The target was ribosomal RNA small subunit methyltransferase G from Actinomycetota.

Target sequence: MLRGEGELRGLIGPREQSRLWERHLLNSAAVVQHLPSTGLIVDVGSGAGLPGVVIAAMLPDAEVVLLEPMERRTQWLEEVVSTLGLTNARVERGRAEEYDGVLEADVVTARAVAATEKLARWCLPLLRPGGQLVALKGSSAAKELESAKYVLRKLGGDAGEVLDAPTIEGVDSTTVVRVMLKTVR

Starting nanobody, numbered sequentially along the chain: QVQLQESGGGLVQAGGSLRLSCAASGRTFGIDIMGWFRQAPGKEREFVAAIDVALGFTYDADSVKGRFAISRDNAKNTVYLQMNSLKPEDTAVYYCAADNLNQDPDSTEDWNYWGQGTQVTVSS

The predicted pose of the binder on its target:
């Protein structure tokens, strides 16, 4: 299924329930089908490394930045990157706002239970003109995009679209959302 | 949508203990962190404790460090707050919270989902 899944599960096994972790890995992999295979990808709020670590493992020709403000999480992410040999990934400790205009990413990814508006405020400023935000959302993604339309436009984003994400047996339905950054604000 | 249901609140004497529970249900995908806040009458809601759901790292407010412990049962999508050595100043409504893109656990604005709250009253 995923390259490196076995090693990653070994690193976190004592700390995490295996079924919940499998769902996170599978849902992270669903986002990869919508990503370019090269360029700079920034995973905002990377946490345990989802989807960023999965992206780095599946897209070895892309450069992946794992952006995380919390020190204990960044130490974990450094261990994962080292253990899995992800030479295309690096960990950056910081809040998304600290990197406004600094990274000029081709793609920003995030797992977003949070409102699309909050996600857009943190993620869109990290993109180069013409870059894209690709986020994992729940089934109300279309409704959330409509609710966020004013904020998206003000940040220079398009109206966004819901992307297809194949359902895998035993895994909750996941929706992928894309917002393109059209112009510099 | 994520729903959070607190339980375990009540009346307890100073020095006593209580254990709060918070069960998450609905679309729990993407929840990275769960935690507890509290609000005493006339005061702002303040951070108590949080736990990283996937990694198990805990974060405690200084005011409760050493007395309260947060833990998790991921199979039940539930977190617990064990409150020991309770003081009258711990009296408050305790709220469960959850989020996935949390950059500041101390800030109520970084938390997207909230429970209804459970009252804890510590008598002297």
């Amino acid at each position: 299924m995923l390259r490196g899944e076995g090693e990653l599960r070994g690193l976190i096994g004592p700390r995490e329930q295996s079924r919940l972790w499998e769902r996170h890995l599978l849902n992270s992999a669903a986002v990869v089908q919508h990503l370019p295979s090269t360029g700079l990808i920034v995973d905002v709020g990377s946490g345990a490394g989802l989807p960023g670590v999965v992206i780095a493992a599946m897209l070895p020709d892309a450069e992946v930045v794992l952006l995380e403000p919390m020190e204990r999480r960044t130490q974990w992410l450094e261990e994962v990157v080292s253990t899995l040999g992800l030479t295309n990934a690096r960990v950056e400790r910081g809040r998304a706002e600290e990197y406004d205009g600094v990274l000029e990413a081709d793609v920003v990814t995030a797992r977003a239970v949070a409102a699309t508006e909050k996600l857009a405020r943190w993620c869109l400023p990290l993109l180069r003109p013409g870059g894209q935000l690709v986020a994992l959302k729940g089934s109300s993604a279309a409704k959330e995009l409509e609710s966020a339309k004013y904020v998206l436009r003000k940040l220079g984003g398009d109206a966004g679209e819901v992307l297809d994400a194949p359902t895998i047996e035993g895994v909750d339905s996941t929706t992928v959302v894309r917002v393109m950054l059209k112009t510099v604000r | 949508q994520v729903q959070l249901q607190e339980s375990g609140g009540g009346l307890v004497q100073a020095g006593g203990s209580l254990r709060l529970s918070c069960a998450a249900s609905g679309r729990t995908f993407g929840i990275d962190i769960m935690g507890w806040f509290r609000q005493a009458p006339g005061k702002e809601r303040e951070f108590v404790a949080a736990i990283d759901v996937a990694l198990g790292f805990t974060y405690d407010a200084d005011s409760v460090k050493g007395r309260f412990a947060i833990s998790r049962d991921n199979a039940k999508n539930t977190v617990y707050l064990q409150m020991n050595s309770l003081k009258p100043e711990d009296t408050a409504v305790y709220y469960c919270a959850a989020d996935n893109l949390n950059q500041d656990p101390d800030s109520t604005e970084d938390w997207n989902y909230w429970g209804q709250g459970t009252q804890v009253t510590v008598s002297s």

All structures and binding outcomes here were predicted by computation, not measured.

## Round 1: P105E

Binder Pro105, in CDR3, rested against target Met70. Looking at P105E, the predicted binding verdict was unfavorable, and the starting design remained the incumbent. The variant could not be placed reliably on the target. A flexible, charged glutamate may have suited the methionine less well than a rigid, nonpolar ring.

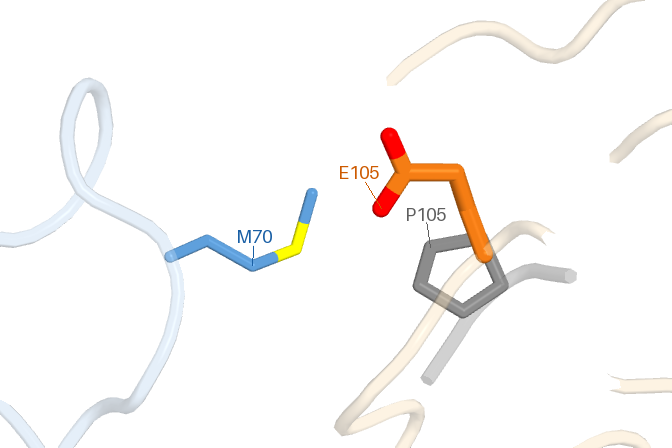
P105E beside target Met70, with the old side chain in gray, the new one in orange and target residues in blue. Each close-up shows one of several predicted models, with close polar atoms joined by dashes; the text follows the consensus of the predictions, so the two can differ.

## Round 2: D32L and F57Y

Binder Asp32 in CDR1 formed a salt bridge with target Arg111, while Phe57 in CDR2 lay against target Arg72, Arg73 and Trp76. When both edits were applied, predicted binding weakened sharply, and they were dropped. No dependable bound arrangement emerged. Leucine cannot form a salt bridge, a plausible cost, but the edits were not separated here.

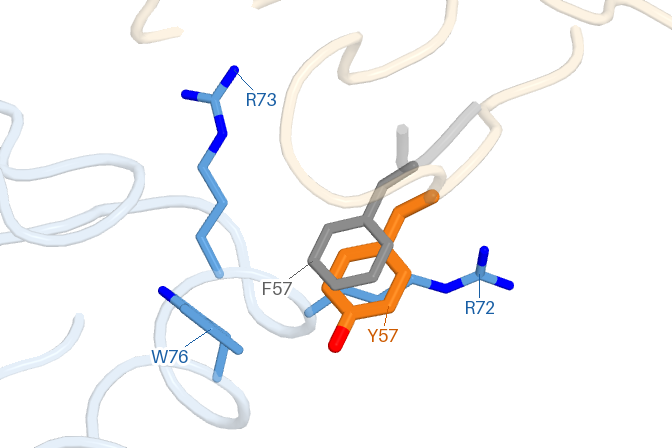
F57Y with target Arg72, Arg73 and Trp76.

## Round 3: L101M and Q103R

In CDR3, Leu101 touched target Gly45 and Trp122. Gln103 lay against target Pro69, Arg95 and Trp122 and hydrogen-bonded with Arg95, Ala96 and Glu97. The variant showed stronger predicted binding and became the incumbent.

Met101 additionally reached target Val44. Arg103 kept the packing and traded the hydrogen bonds for a salt bridge with Glu97, despite the nearby positive charge of Arg95. Elsewhere, binder Asp99 lost its salt bridge to target Lys118. Methionine's reach and arginine's charge pairing could each have helped.

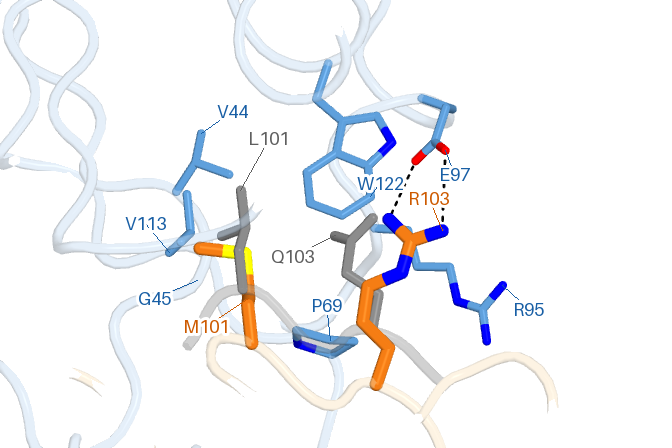
L101M and Q103R among target Val44, Gly45, Pro69, Arg95, Glu97 and Trp122.

## Round 4: R103K and D104R

Binder Arg103 paired with target Glu97, and Asp104 only grazed target Arg95. The variant was expected to bind less tightly than the incumbent and was set aside. Lys103 merely brushed Pro69 and Arg95, losing Glu97 and Trp122, while Arg104 pressed against the like-charged Arg95. Lysine may have lacked arginine's reach and flat end group, and repulsion at 104 may also have contributed.

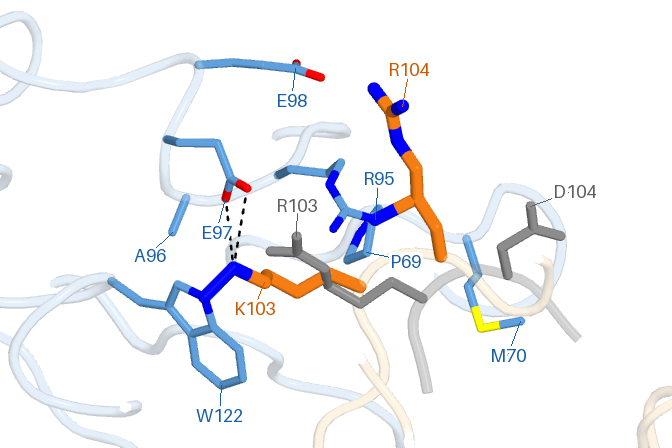
R103K and D104R near target Pro69, Arg95, Glu97 and Trp122.

## Round 5: N100E

Binder Asn100 in CDR3 touched target Val113 and made a backbone hydrogen bond to target Arg111. The computed result for N100E was tighter binding, and the edit was carried forward. Glu100 made the same contacts, so these did not explain the gain. Elsewhere, binder Phe29 reached target Leu20 and binder Asp110 formed a salt bridge with target Arg95. Extra negative charge may have suited this arginine-rich surface.

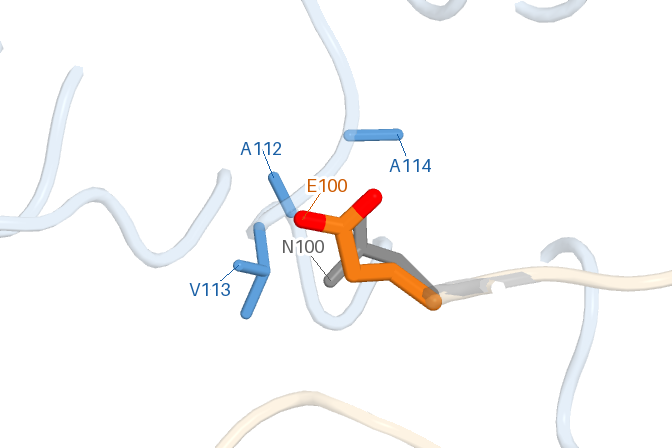
N100E beside target Ala112, Val113 and Ala114.

## Round 6: R103I and D104F

These edits replaced binder Arg103, seated against target Pro69, Arg95, Glu97 and Trp122, and Asp104, at the fringe of Arg95. Looking at the pair, the predicted verdict was strongly unfavorable, and the incumbent stood. Ile103 only skimmed Pro69 and Met70, while Phe104 settled against Arg95. The new aromatic contact apparently could not offset the lost salt bridge and tryptophan packing.

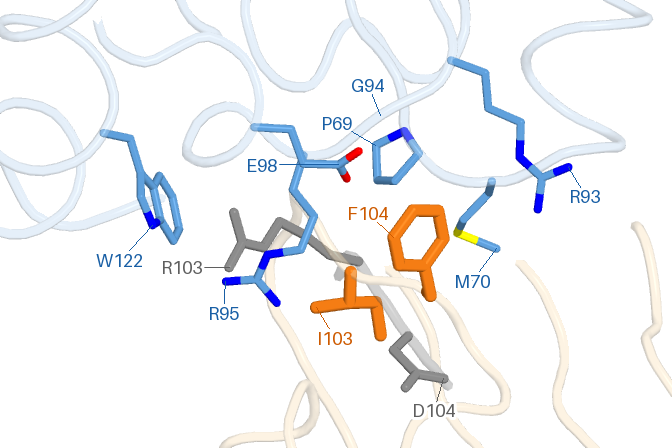
R103I and D104F near target Pro69, Met70, Arg95 and Trp122.

## Round 7: L55P

Binder Leu55 in CDR2 touched target Ala48 and Trp76, and its backbone hydrogen-bonded to target Arg15. When L55P was applied, modelled binding weakened greatly, so leucine stayed. Pro55 retained the Arg15 bond and Trp76 contact but lost Ala48. The shorter side chain probably filled the site poorly, and proline may also have strained the loop.

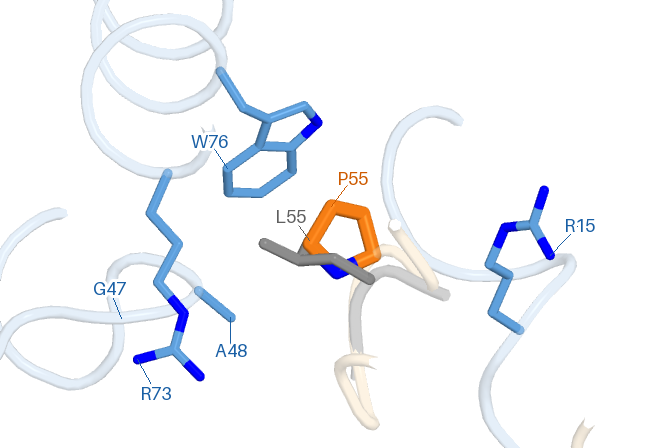
L55P with target Arg15, Ala48 and Trp76.

## Round 8: W111Y

Binder Trp111 in CDR3 had no persistent contact with the target. The W111Y variant showed stronger predicted binding and took over as the incumbent. Tyr111 had no persistent contact either. Binder Leu55 gained target Arg73, while Phe57 lost target Trp76. The benefit was presumably indirect, perhaps through loop shape, and the contacts did not account for it.

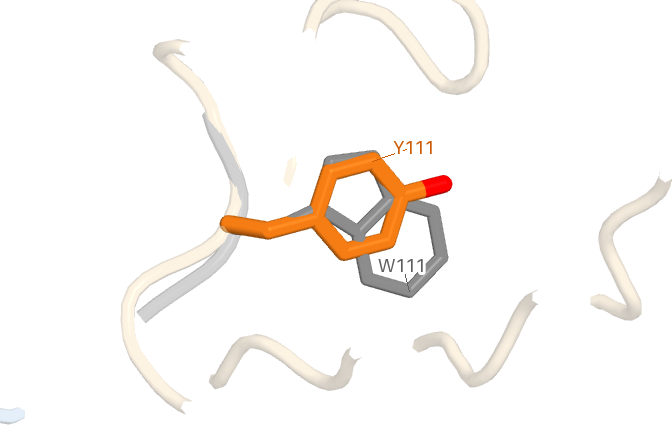
W111Y, with no target residue close enough to be drawn.

## Round 9: T58E and R103Y

Binder Thr58 in CDR2 made a backbone hydrogen bond to target Arg72, and Arg103 still engaged target Pro69, Arg95, Glu97 and Trp122. The variant was expected to bind far less tightly than the incumbent and was discarded. Glu58 preserved the backbone bond without adding a salt bridge. Tyr103 lay against Pro69 and Arg95 but lost Glu97 and Trp122, making it the likelier cause, though T58E was never tested alone.

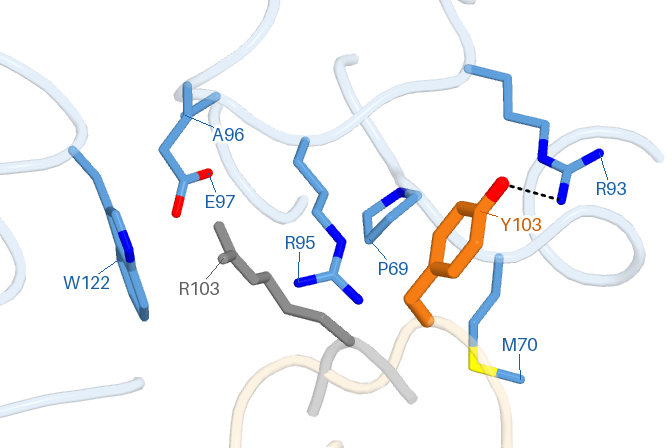
R103Y with target Pro69, Arg95, Glu97 and Trp122.

## Round 10: E100L and N102Y

Binder Glu100 touched target Val113 and Ala114 and hydrogen-bonded with Arg111 and Ala114. Asn102, also in CDR3, had a backbone hydrogen bond to target Arg73. Computed binding for the pair was much weaker, and neither edit was kept. Leu100 retained the packing without the hydrogen bonds, and Tyr102 only brushed Pro69, Met70 and Arg73. Lost polar contacts, lost charge or tyrosine's bulk could each have been responsible.

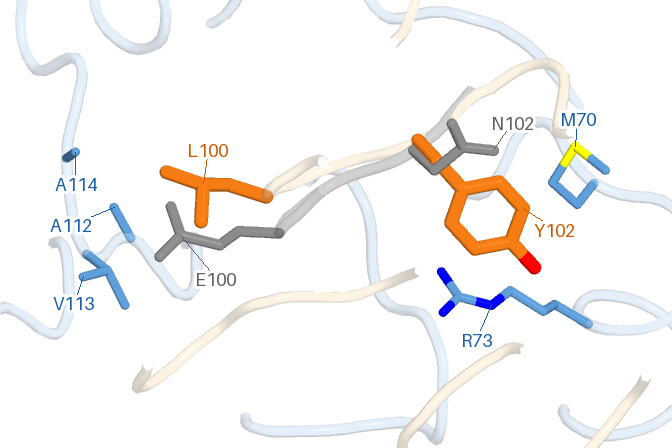
E100L and N102Y near target Met70, Arg73, Val113 and Ala114.

## Round 11: M101L and N102L

Binder Met101 lay against target Gly45, Val113 and Trp122, and Asn102 had its backbone bond to target Arg73. Looking at the two leucines, the predicted verdict was about neutral, leaving the incumbent in place. Leu101 kept Val113 and Trp122 but lost Gly45. Leu102 exchanged the hydrogen bond for packing against Met70 and Arg73. Either both edits were tolerated or their effects offset each other.

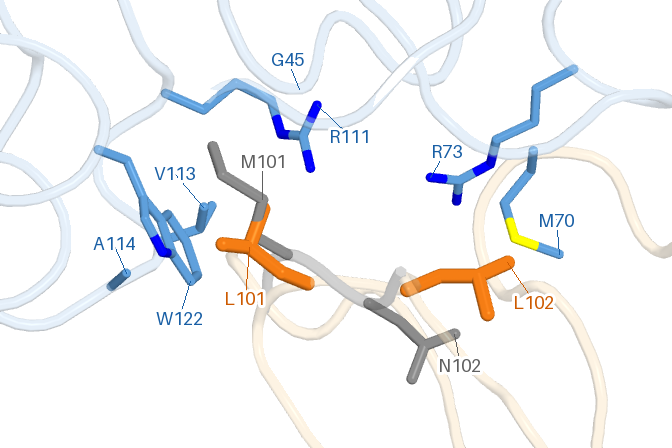
M101L and N102L among target Gly45, Met70, Arg73, Val113 and Trp122.

## Round 12: M101L and R103Q

These edits reversed round 3, removing Met101 from target Gly45, Val113 and Trp122, and Arg103 from its salt bridge with target Glu97. When they were applied, predicted binding weakened, so the incumbent was retained.

Leu101 touched Gly45, Arg111, Ala114 and Trp122, with a backbone bond to Lys118. Gln103 recovered its hydrogen bonds to Arg95, Ala96 and Glu97. Since M101L had been part of a neutral pair in round 11, the comparison suggested, without proving, that the salt bridge was worth more than glutamine's hydrogen bonds.

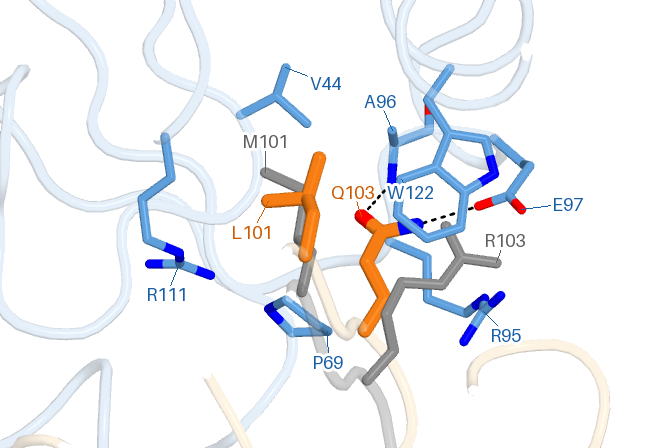
M101L and R103Q with target Arg95, Ala96, Glu97, Arg111 and Trp122.

## Round 13: A54M and N102V

Binder Ala54 in CDR2 scarcely reached target Arg15 and Ala48, while Asn102 hydrogen-bonded through its backbone to target Arg73. The variant showed stronger predicted binding, and both edits entered the incumbent.

Met54 nestled against target Leu20, Trp21, His24 and Ala48 and made a backbone bond to Trp21. Val102 only grazed Met70 and Arg73. Binder Phe29 also gained a backbone bond to target His24 and packing against Asn27. Filling a largely nonpolar patch beyond alanine's reach seemed the likeliest explanation, although A54M was not isolated.

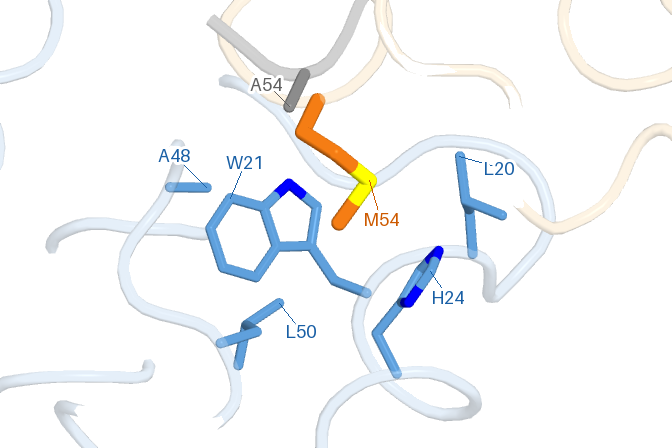
A54M among target Leu20, Trp21, His24, Ala48 and Leu50.

## Round 14: F57Y

Binder Phe57 now rested only on target Arg72. The F57Y variant was expected to bind about as well as the incumbent and was not adopted. Tyr57 made the same contact, and its hydroxyl found no partner. This tolerance pointed to D32L as the main liability in round 2, though the surrounding design had since changed.

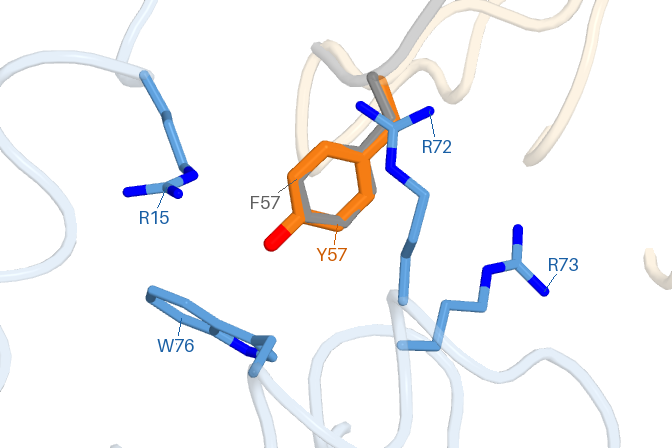
F57Y with target Arg15, Arg72, Arg73 and Trp76.

## Round 15: Y59V

Binder Tyr59 in CDR2 lay against target Met70 and Arg72. Computed binding for Y59V was essentially unaltered, and tyrosine stayed. Val59 held no lasting contact with the target, but binder Phe57 picked up Met70 and Arg73, which may have compensated.

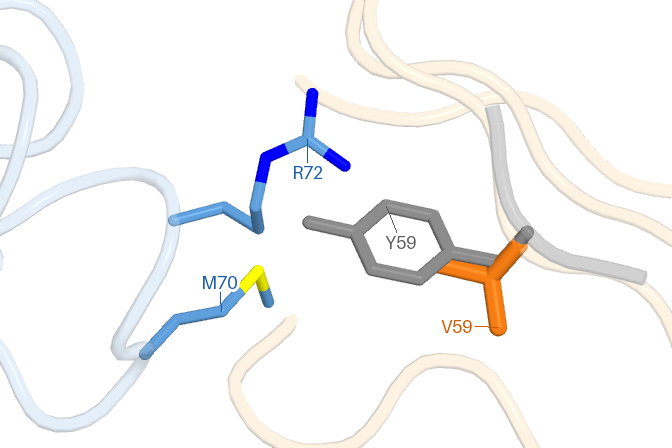
Y59V near target Met70 and Arg72.

## The final design

The best design came from round 13 and carried A54M, N100E, L101M, N102V, Q103R and W111Y. Its predicted binding was far stronger than that of the start, and its interface was modelled with confidence.

Final sequence: QVQLQESGGGLVQAGGSLRLSCAASGRTFGIDIMGWFRQAPGKEREFVAAIDVMLGFTYDADSVKGRFAISRDNAKNTVYLQMNSLKPEDTAVYYCAADEMVRDPDSTEDYNYWGQGTQVTVSS

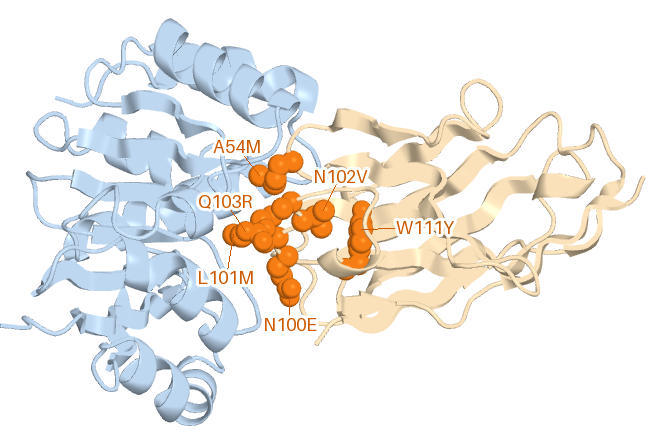
The final complex, with the target in pale blue, the binder in pale orange and the side chains that differ from the start as orange spheres.

## What the predictions favored

In CDR3, the predictions favored arginine at binder position 103, pairing with target Glu97 while lying against Pro69, Arg95 and Trp122. Every replacement fared worse, though always alongside another edit. They also favored glutamate at 100, methionine or possibly leucine at 101 against target Trp122, proline at 105 against target Met70, and tyrosine over tryptophan at 111.

In CDR1 and CDR2, binder Asp32 and Asp52 supplied negative charge for target Arg73, with Asp32 also bridging to Arg111. Hydrophobic Phe29, Met54 and Leu55 together covered the patch around target Leu20, Trp21, His24, Ala48 and Trp76. Binder positions 57, 59 and 102 appeared more forgiving.

The predictions argued against proline at 55 and glutamate at 105. With less certainty, because the edits came in pairs, they also argued against leucine in place of the acids at 32 or 100, tyrosine at 102, and arginine at 104 beside target Arg95.